The target is a DUF2262 domain-containing protein from Eubacteriales, possibly a single domain of it.

Target sequence: MIKFDEELELYTTEIDGVIFTWEEEPPKDAEEQAAEAAANYRERLPEIIAFMLPSLRQMYGEVTAEEAARKIGRPSIDLDAGQVSYCEQRFDDMHIFSFEFSGDDFQELDYLSIDG

Starting nanobody, numbered sequentially along the chain: QVQLVESGGGLVQAGGSLRLSCAVSGRTSSLAAVGWFRQAPGKEREFVAGIHWRFGKPYVADSAKGRFTISRDNAKNSVYLQMDSLKPEDTALYYCAAIRPGLFTDFEDEDDYDYWGQGTQVTVSS

Predicted structure:
Amino acid sequence: MIKFDEELELYTTEIDGVIFTWEEEPPKDAEEQAAEAAANYRERLPEIIAFMLPSLRQMYGEVTAEEAARKIGRPSIDLDAGQVSYCEQRFDDMHIFSFEFSGDDFQELDYLSIDG
Amino acid sequence: QVQLVESGGGLVQAGGSLRLSCAVSGRTSSLAAVGWFRQAPGKEREFVAGIHWRFGKPYVADSAKGRFTISRDNAKNSVYLQMDSLKPEDTALYYCAAIRPGLFTDFEDEDDYDYWGQGTQVTVSS
């Protein structure tokens, strides 16, 4: 069920531990799209973590894939922008991690940033 | 452009509380973050707290952690710094500042901030 978050001014929903956001009113099939994306995210997670690890290691030192999976927290996904953000990551209390993706299944990942 | 106006400063006794406000006007949808800095007489300006604009994720400097809280009110285009358990060493001119859209890597680096307010004075008496 998609709700409007007045503090963030974003439409939001959560499916299976994956947060989705929209800046404008979502399309009629948004929940179906989000459910498919949540399943694809979970299936692709090991590859997503491998993509993030070099930057996480540069910032935080020794980091294993298991530690990253445990500490990156719930993703927040903007399907319209093709962006994943980790606002709940537990490596520190300052940064948000973000990357861009294309397609429906997260195979094309790029532009990892650590902002904070 | 973006304009920042601070308010809420004043004189308060040690142990007291104040809430500073930063009214943000202009192209507010185009900010990456807002932060609070302070400068006591004879000292360098230092970071106090910041907040990511899109997701509202706060960060508070170690010197203020546990005592200060930063928040955003989107309806009023405002950022607040709630200061509790104030100490005389918190006496300073407090500045609100904002970062343009794009990637930034360090809340505490004042060179990342593109817009600055004029400041509001906070004086904590013993």
């Amino acid at each position: 069920m998609i709700k409007f978050d007045e503090e963030l001014e974003l439409y939001t929903t959560e499916i299976d531990g994956v947060i989705f956001t929209w800046e404008e009113e979502p399309p009629k099939d948004a929940e179906e799209q989000a459910a498919e994306a949540a399943a694809n995210y979970r299936e692709r997670l090991p590859e997503i973590i491998a993509f993030m690890l070099p930057s996480l290691r540069q910032m935080y030192g020794e980091v294993t894939a298991e530690e990253a999976a445990r500490k990156i927290g719930r993703p927040s996904i903007d399907l319209d922008a093709g962006q994943v953000s980790y606002c709940e990551q537990r490596f520190d209390d300052m940064h948000i991690f973000s990357f861009e993706f294309s397609g429906d299944d997260f195979q094309e990942l790029d532009y990892l940033s650590i902002d904070g | 452009q973006v304009q920042l106006v601070e308010s809420g400063g004043g004189l308060v006794q040690a142990g007291g509380s104040l809430r500073l406000s930063c009214a943000v006007s202009g192209r507010t949808s185009s900010l990456a973050a807002v932060g609070w800095f302070r400068q006591a007489p004879g000292k360098e300006r230092e970071f106090v707290a910041g907040i990511h604009w899109r997701f509202g994720k706060p960060y508070v400097a170690d010197s203020a952690k546990g005592r200060f809280t930063i928040s955003r009110d989107n309806a009023k285009n405002s950022v607040y710094l709630q200061m509790d358990s104030l100490k005389p060493e918190d006496t300073a001119l407090y500045y609100c500042a904002a970062i343009r859209p794009g990637l930034f890597t360090d809340f505490e680096d004042e060179d990342d901030y593109d817009y600055w307010g004029q400041g509001t004075q906070v004086t904590v008496s013993s």

All structures and binding effects described here were computed rather than measured in a laboratory.

## Mutant 1: R54K/L103M

R54K/L103M was expected to enhance affinity over the starting nanobody. In CDR2, Lys54 kept the arginine's salt bridges to the target's acidic Glu23 and Asp78, while its packing shifted from Glu23 to Leu10. In CDR3, Met103 touched target Asp115 as well as Ser113. Either substitution could have been responsible, and both entered the baseline, the best design so far.

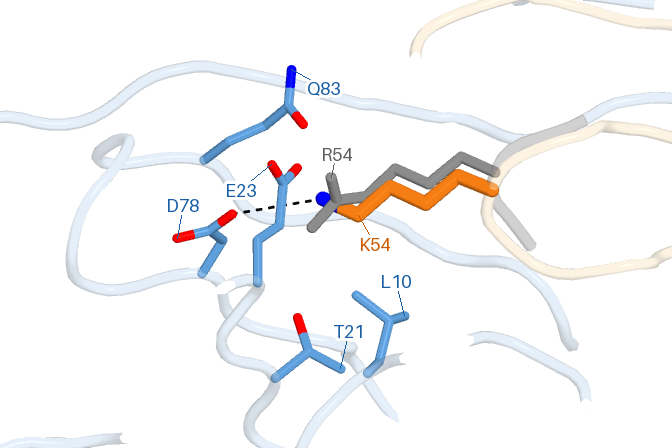
R54K near target Leu10, Glu23 and Asp78, with the old side chain gray, the new one orange and target residues blue. Dashes in these pictures mark polar contacts in a single prediction; a bond that most other predictions lack is treated as absent in the text.

## Mutant 2: Y59R/T105P

With Y59R/T105P, predicted binding was much weaker. The binder's Tyr59 had rested against target Asp93 and Met94, while Thr105 only grazed His95 and Gly116. Losing the aromatic ring or constraining CDR3 with proline may have hurt, but the mutant could not be placed reliably. The baseline stayed.

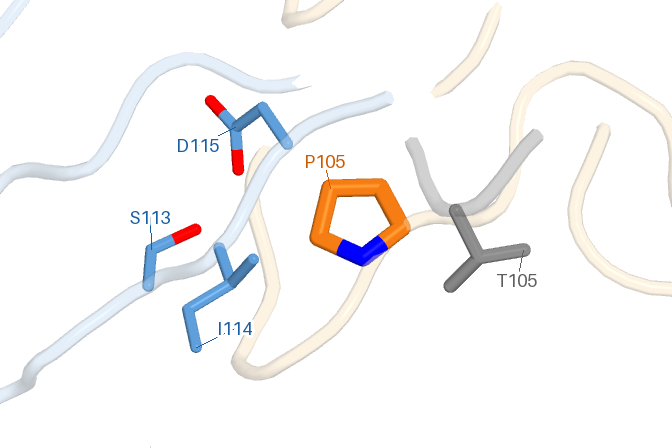
T105P beside target Ser113, Ile114 and Asp115.

## Mutant 3: K57S

K57S was expected to reduce affinity sharply and was dropped. Lys57 in CDR2 had hydrogen-bonded to the target backbone at Cys87 and His95 and lain against Ile96. Serine, probably too short to reach that backbone, only brushed Cys87 and Ile96. New hydrogen bonds from the binder's Ala75 and Thr105 did not compensate.

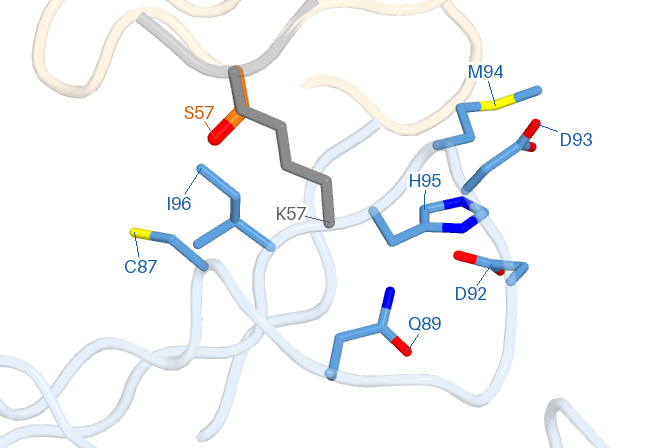
K57S among target Cys87, His95 and Ile96.

## Mutant 4: T105V/D106L

T105V/D106L made predicted binding far weaker, leaving the baseline unchanged. Both CDR3 residues had been in slight contact with target Gly116, and Thr105 also with His95. Their polar side chains may have helped shape the loop, though the modelled complex was too uncertain to tell.

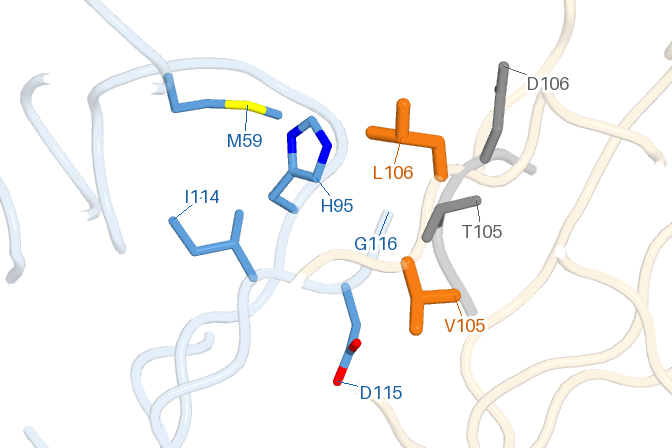
T105V/D106L near target His95, Asp115 and Gly116.

## Mutant 5: K57R/P58T

Predicted binding was weaker for K57R/P58T, which was set aside. Arg57 kept the lysine's hydrogen bonds and added others to the target backbone at Gln89 and Asp92. Thr58, like the proline, scarcely met target Asp93, while the binder's Phe104 lost Asp115. Removing proline may have loosened the binder backbone; the extra bonds did not bring a better result.

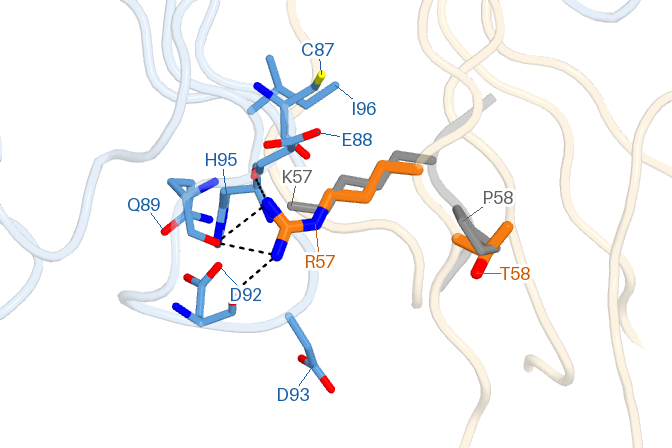
K57R/P58T near target Cys87, Gln89, Asp92 and His95.

## Mutant 6: F55Y/F104W

F55Y/F104W was expected to enhance affinity. Tyr55 in CDR2 retained the phenylalanine's contacts with target Ser76, Ser85, Cys87 and Ile96 and also reached Leu10. Trp104 in CDR3 stayed against target Asp115 and Gly116, without the earlier backbone hydrogen bonds. The binder's Asn74 lost Glu7, and Met103 lost Ser113. Larger aromatic side chains may have covered the surface better, although their contributions could not be separated. Both joined the baseline.

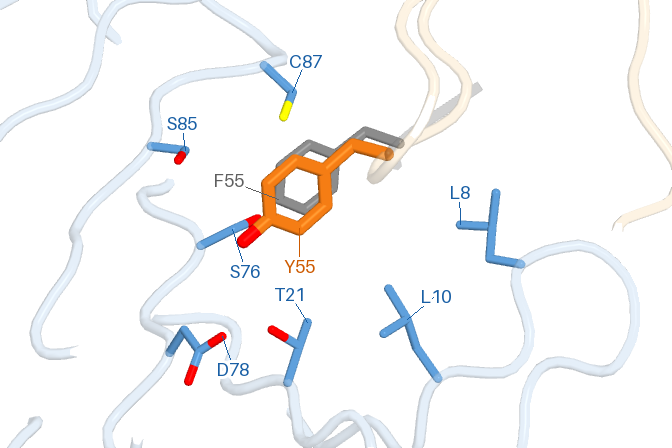
F55Y among target Leu10, Ser76, Ser85 and Cys87.

## Mutant 7: K54R/D106S

A large drop in affinity was predicted for K54R/D106S. Arg54 kept the salt bridges to target Glu23 and Asp78, hydrogen-bonded to Thr21 and touched Leu10, which the binder's Tyr55 lost. Ser106 skimmed target Gly116 just as aspartate had. These contacts did not explain the drop, and neither substitution was kept.

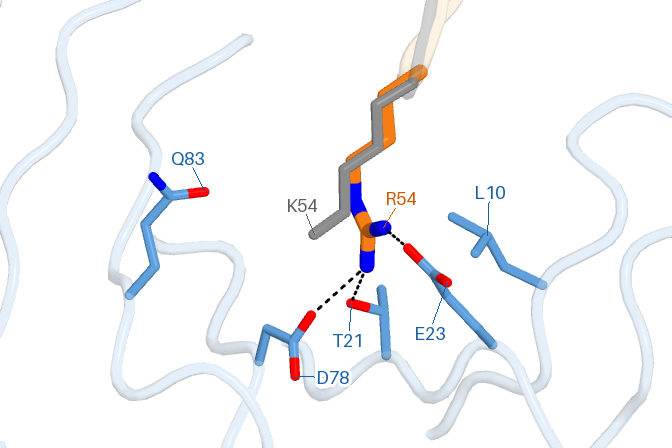
K54R near target Leu10, Thr21, Glu23 and Asp78.

## Mutant 8: H52S/Y59F

H52S/Y59F also gave much weaker predicted binding and was discarded. His52 in CDR2 had hydrogen-bonded to the backbone of target Met94 and leaned on Ile96. Serine shortened that side chain, while phenylalanine removed the hydroxyl from the binder's Tyr59, beside target Asp93. No dependable binding arrangement emerged to show which mattered.

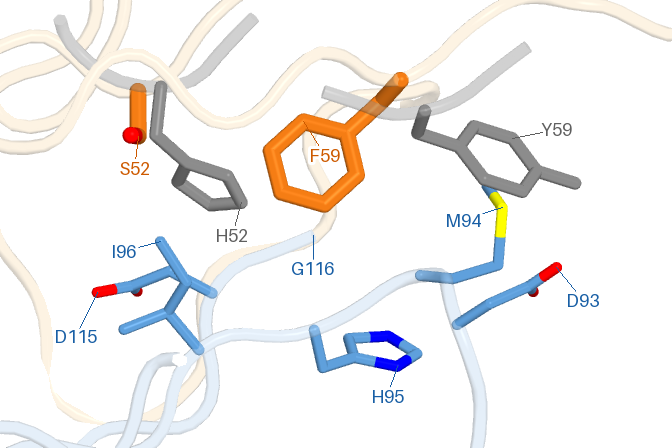
H52S/Y59F near target Asp93, Met94 and Ile96.

## Mutant 9: H52F/W104F

H52F/W104F was expected to reduce affinity, so the baseline held. Phe52 touched target His95, Ile96, Asp115 and Gly116, but its nonpolar ring could not supply the histidine's hydrogen bond to Met94. Phe104 lay against target Gln58 and Ile114 instead of Asp115 and Gly116. The lost bond or the smaller ring at 104 could have been the cost.

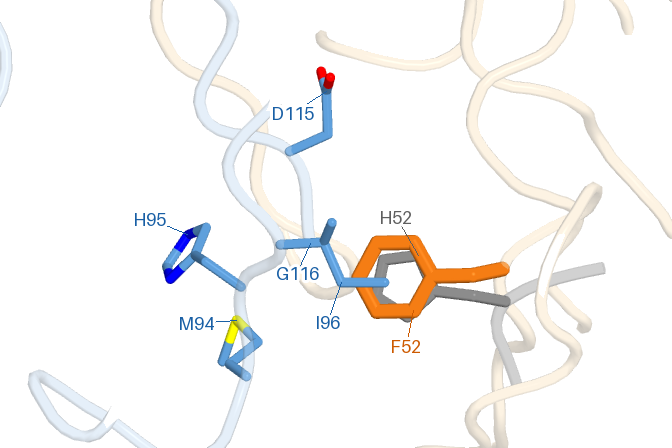
H52F among target Met94, His95, Ile96 and Asp115.

## Mutant 10: M103L

Predicted binding was stronger with M103L, which restored the original leucine and became the baseline. Met103 had no lasting contact, and Leu103 only grazed target Tyr111, Leu112, Ser113 and Asp115. The larger change was next door, where the binder's Trp104 left Asp115 and Gly116 for Ile114 and the helical Gln58 and Met59. Leucine may therefore have acted indirectly, favoring a loop shape that set the indole against more hydrophobic surface.

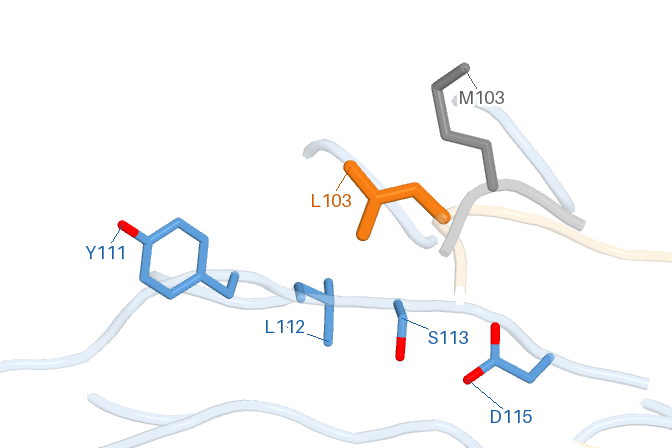
M103L near target Tyr111, Leu112, Ser113 and Asp115, with the old binder laid onto the new pose.

## Mutant 11: G102S

G102S weakened predicted binding and was not retained. Gly102 in CDR3 had lightly touched target Ser113 and Asp115, whereas serine made no persistent contact. The binder's Trp104 fell back from Gln58, Met59 and Ile114 to Asp115 and Gly116, suggesting that glycine's backbone freedom helped position it.

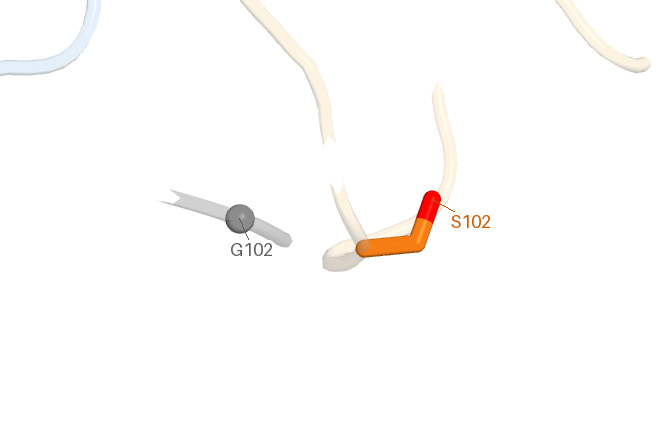
G102S, with no target residue close enough to be drawn.

## Mutant 12: R100E/W104F

Affinity was expected to fall with R100E/W104F, and the baseline remained. Neither residue at binder position 100 engaged the target consistently. Phe104 traded the tryptophan's contacts with target Ser55, Gln58, Met59 and Ile114 for Gly116, and the binder's Thr105 lost hydrogen bonds to His95, Ile114 and Gly116. The smaller ring may have anchored CDR3 less well, though reversing a charge near an acidic target could also have contributed.

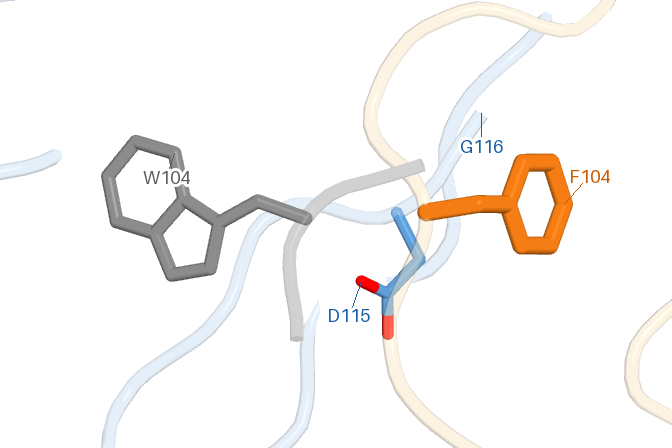
W104F beside target Asp115 and Gly116, with the old binder laid onto the new pose.

## Mutant 13: D106S

D106S alone was expected to reduce affinity greatly and was dropped. In this baseline, the binder's Asp106 touched target Met94 and formed a main-chain hydrogen bond with Gly116. Serine merely brushed Gly116, and Trp104 again withdrew from the target helix. Since serine has the same backbone, the aspartate side chain probably supported the loop's shape. This substitution may also have accounted for mutant 7.

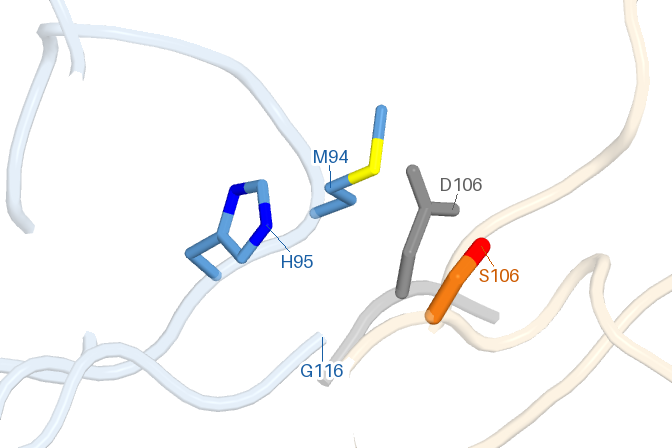
D106S near target Met94, His95 and Gly116.

## Mutant 14: H52F/W104Y

For H52F/W104Y, predicted binding was far weaker than the baseline's. Phe52 again lacked the hydrogen bond to target Met94, and Tyr104 kept only Ile114 of the tryptophan's partners. The binder's Thr105 exchanged its hydrogen bonds for a link to target Asp115. Both loops seemed less well seated, and the pair was not kept.

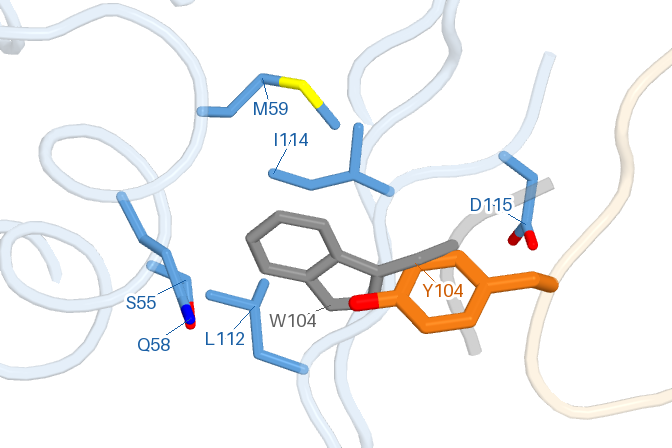
W104Y near target Gln58, Met59 and Ile114.

## Mutant 15: H52F/Y55F

H52F/Y55F was predicted to lower affinity substantially and was set aside. Phe52 once more gained nonpolar contact while giving up the bond to target Met94. Phe55 lost target Leu10 and Ser76, kept Ser85 and Cys87, and picked up Ile96. Each substitution removed a polar group from CDR2, and either loss might have mattered.

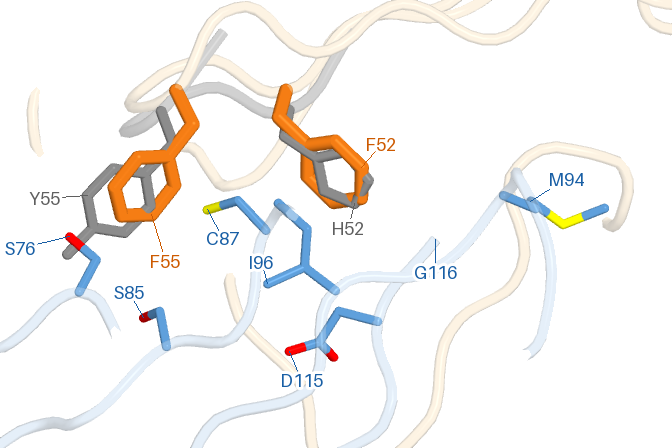
H52F/Y55F near target Ser76, Ser85, Met94 and Ile96.

## Mutant 16: Y59I/E108W

Weaker binding was predicted for Y59I/E108W, so the baseline stood. Ile59 did not maintain the tyrosine's contacts with target Asp93 and Met94, perhaps for lack of reach. Trp108 in CDR3 touched Met94, as glutamate already had. Despite some new contacts elsewhere, the binder's Lys54 lost its salt bridge to target Glu23.

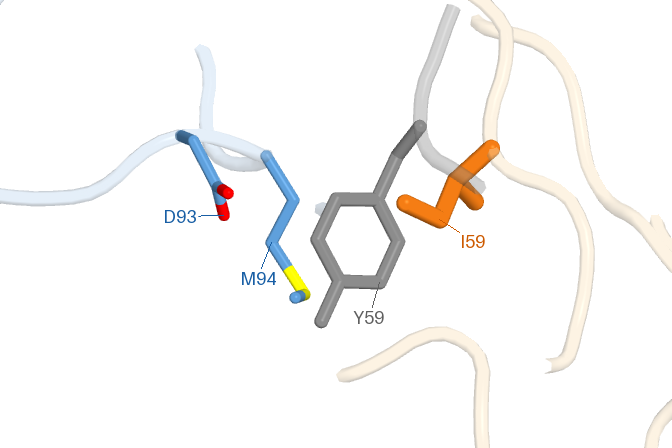
Y59I beside target Asp93 and Met94.

## Mutant 17: H52M/Y59M

H52M/Y59M was expected to reduce affinity severely and was not adopted. Flexible methionines replaced the binder rings that had met target Asp93, Met94 and Ile96. They probably could not reproduce the flat surfaces or the histidine's hydrogen bond, but their placement was too uncertain to confirm this.

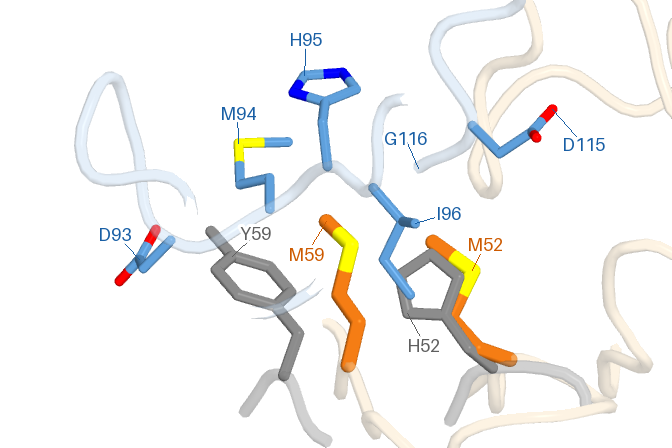
H52M/Y59M near target Asp93, Met94 and Ile96.

## Mutant 18: K54S/W104D

Predicted binding fell steeply with K54S/W104D, and the baseline was retained. Serine removed the binder's positive charge facing target Glu23 and Asp78, while aspartate put a small, charged group where tryptophan had covered Met59 and Ile114. Both were plausible liabilities, though no reliable complex was obtained.

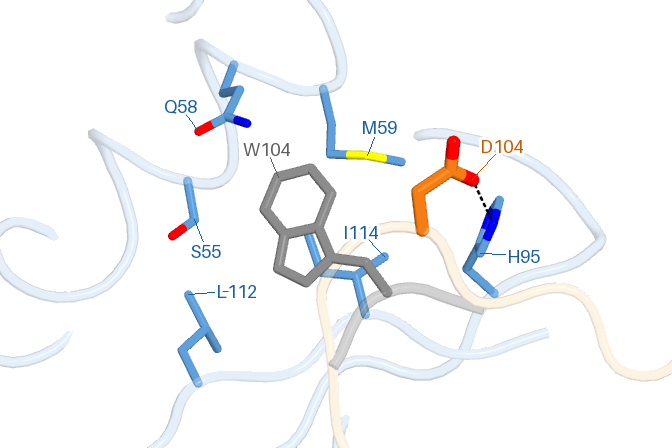
W104D near target Gln58, Met59 and Ile114.

## What the predictions favor

The best design was mutant 10, which differed from the start by R54K/F55Y/F104W. Its interface was modelled with confidence, and its predicted binding was much stronger than the starting nanobody's.

Final sequence: QVQLVESGGGLVQAGGSLRLSCAVSGRTSSLAAVGWFRQAPGKEREFVAGIHWKYGKPYVADSAKGRFTISRDNAKNSVYLQMDSLKPEDTALYYCAAIRPGLWTDFEDEDDYDYWGQGTQVTVSS

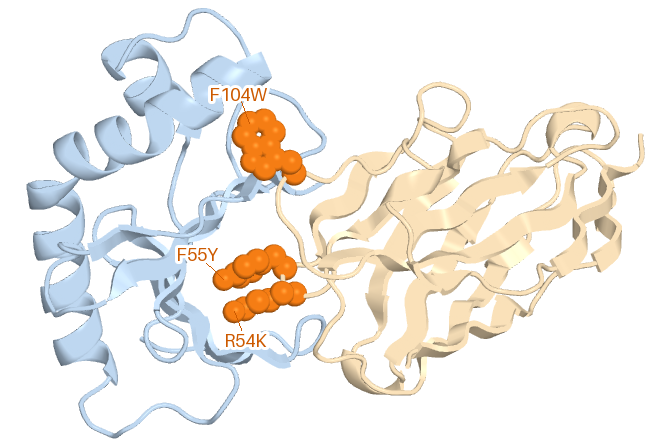
The final complex, with the target pale blue, the binder pale orange and the side chains that differ from the start as orange spheres.

In CDR2, the predictions favored side chains able to hydrogen-bond to the target backbone: His52 at Met94, and the long Lys57 at Cys87 and His95. They also favored a positive Lys54 facing target Glu23 and Asp78, Tyr55 across Leu10, Ser76, Ser85 and Cys87, and Tyr59 against Asp93 and Met94. Framework Lys65 supplied a salt bridge to target Asp93.

In CDR3, they favored the large Trp104 against the target helix and Ile114, apparently positioned by Gly102, Leu103 and Asp106. The binder's Thr105, Asp106 and Phe107 held target Gly116 through main-chain hydrogen bonds.

The clearest things to avoid were serine at binder positions 57, 102 or 106 and methionine at 103, each isolated by a single substitution. Replacing His52, Tyr59, Trp104 or Thr105 was also disfavored, though only ever in pairs of substitutions. Added contacts alone did not ensure stronger predicted binding, and residues that hardly touched the target could still matter, probably by shaping the loop.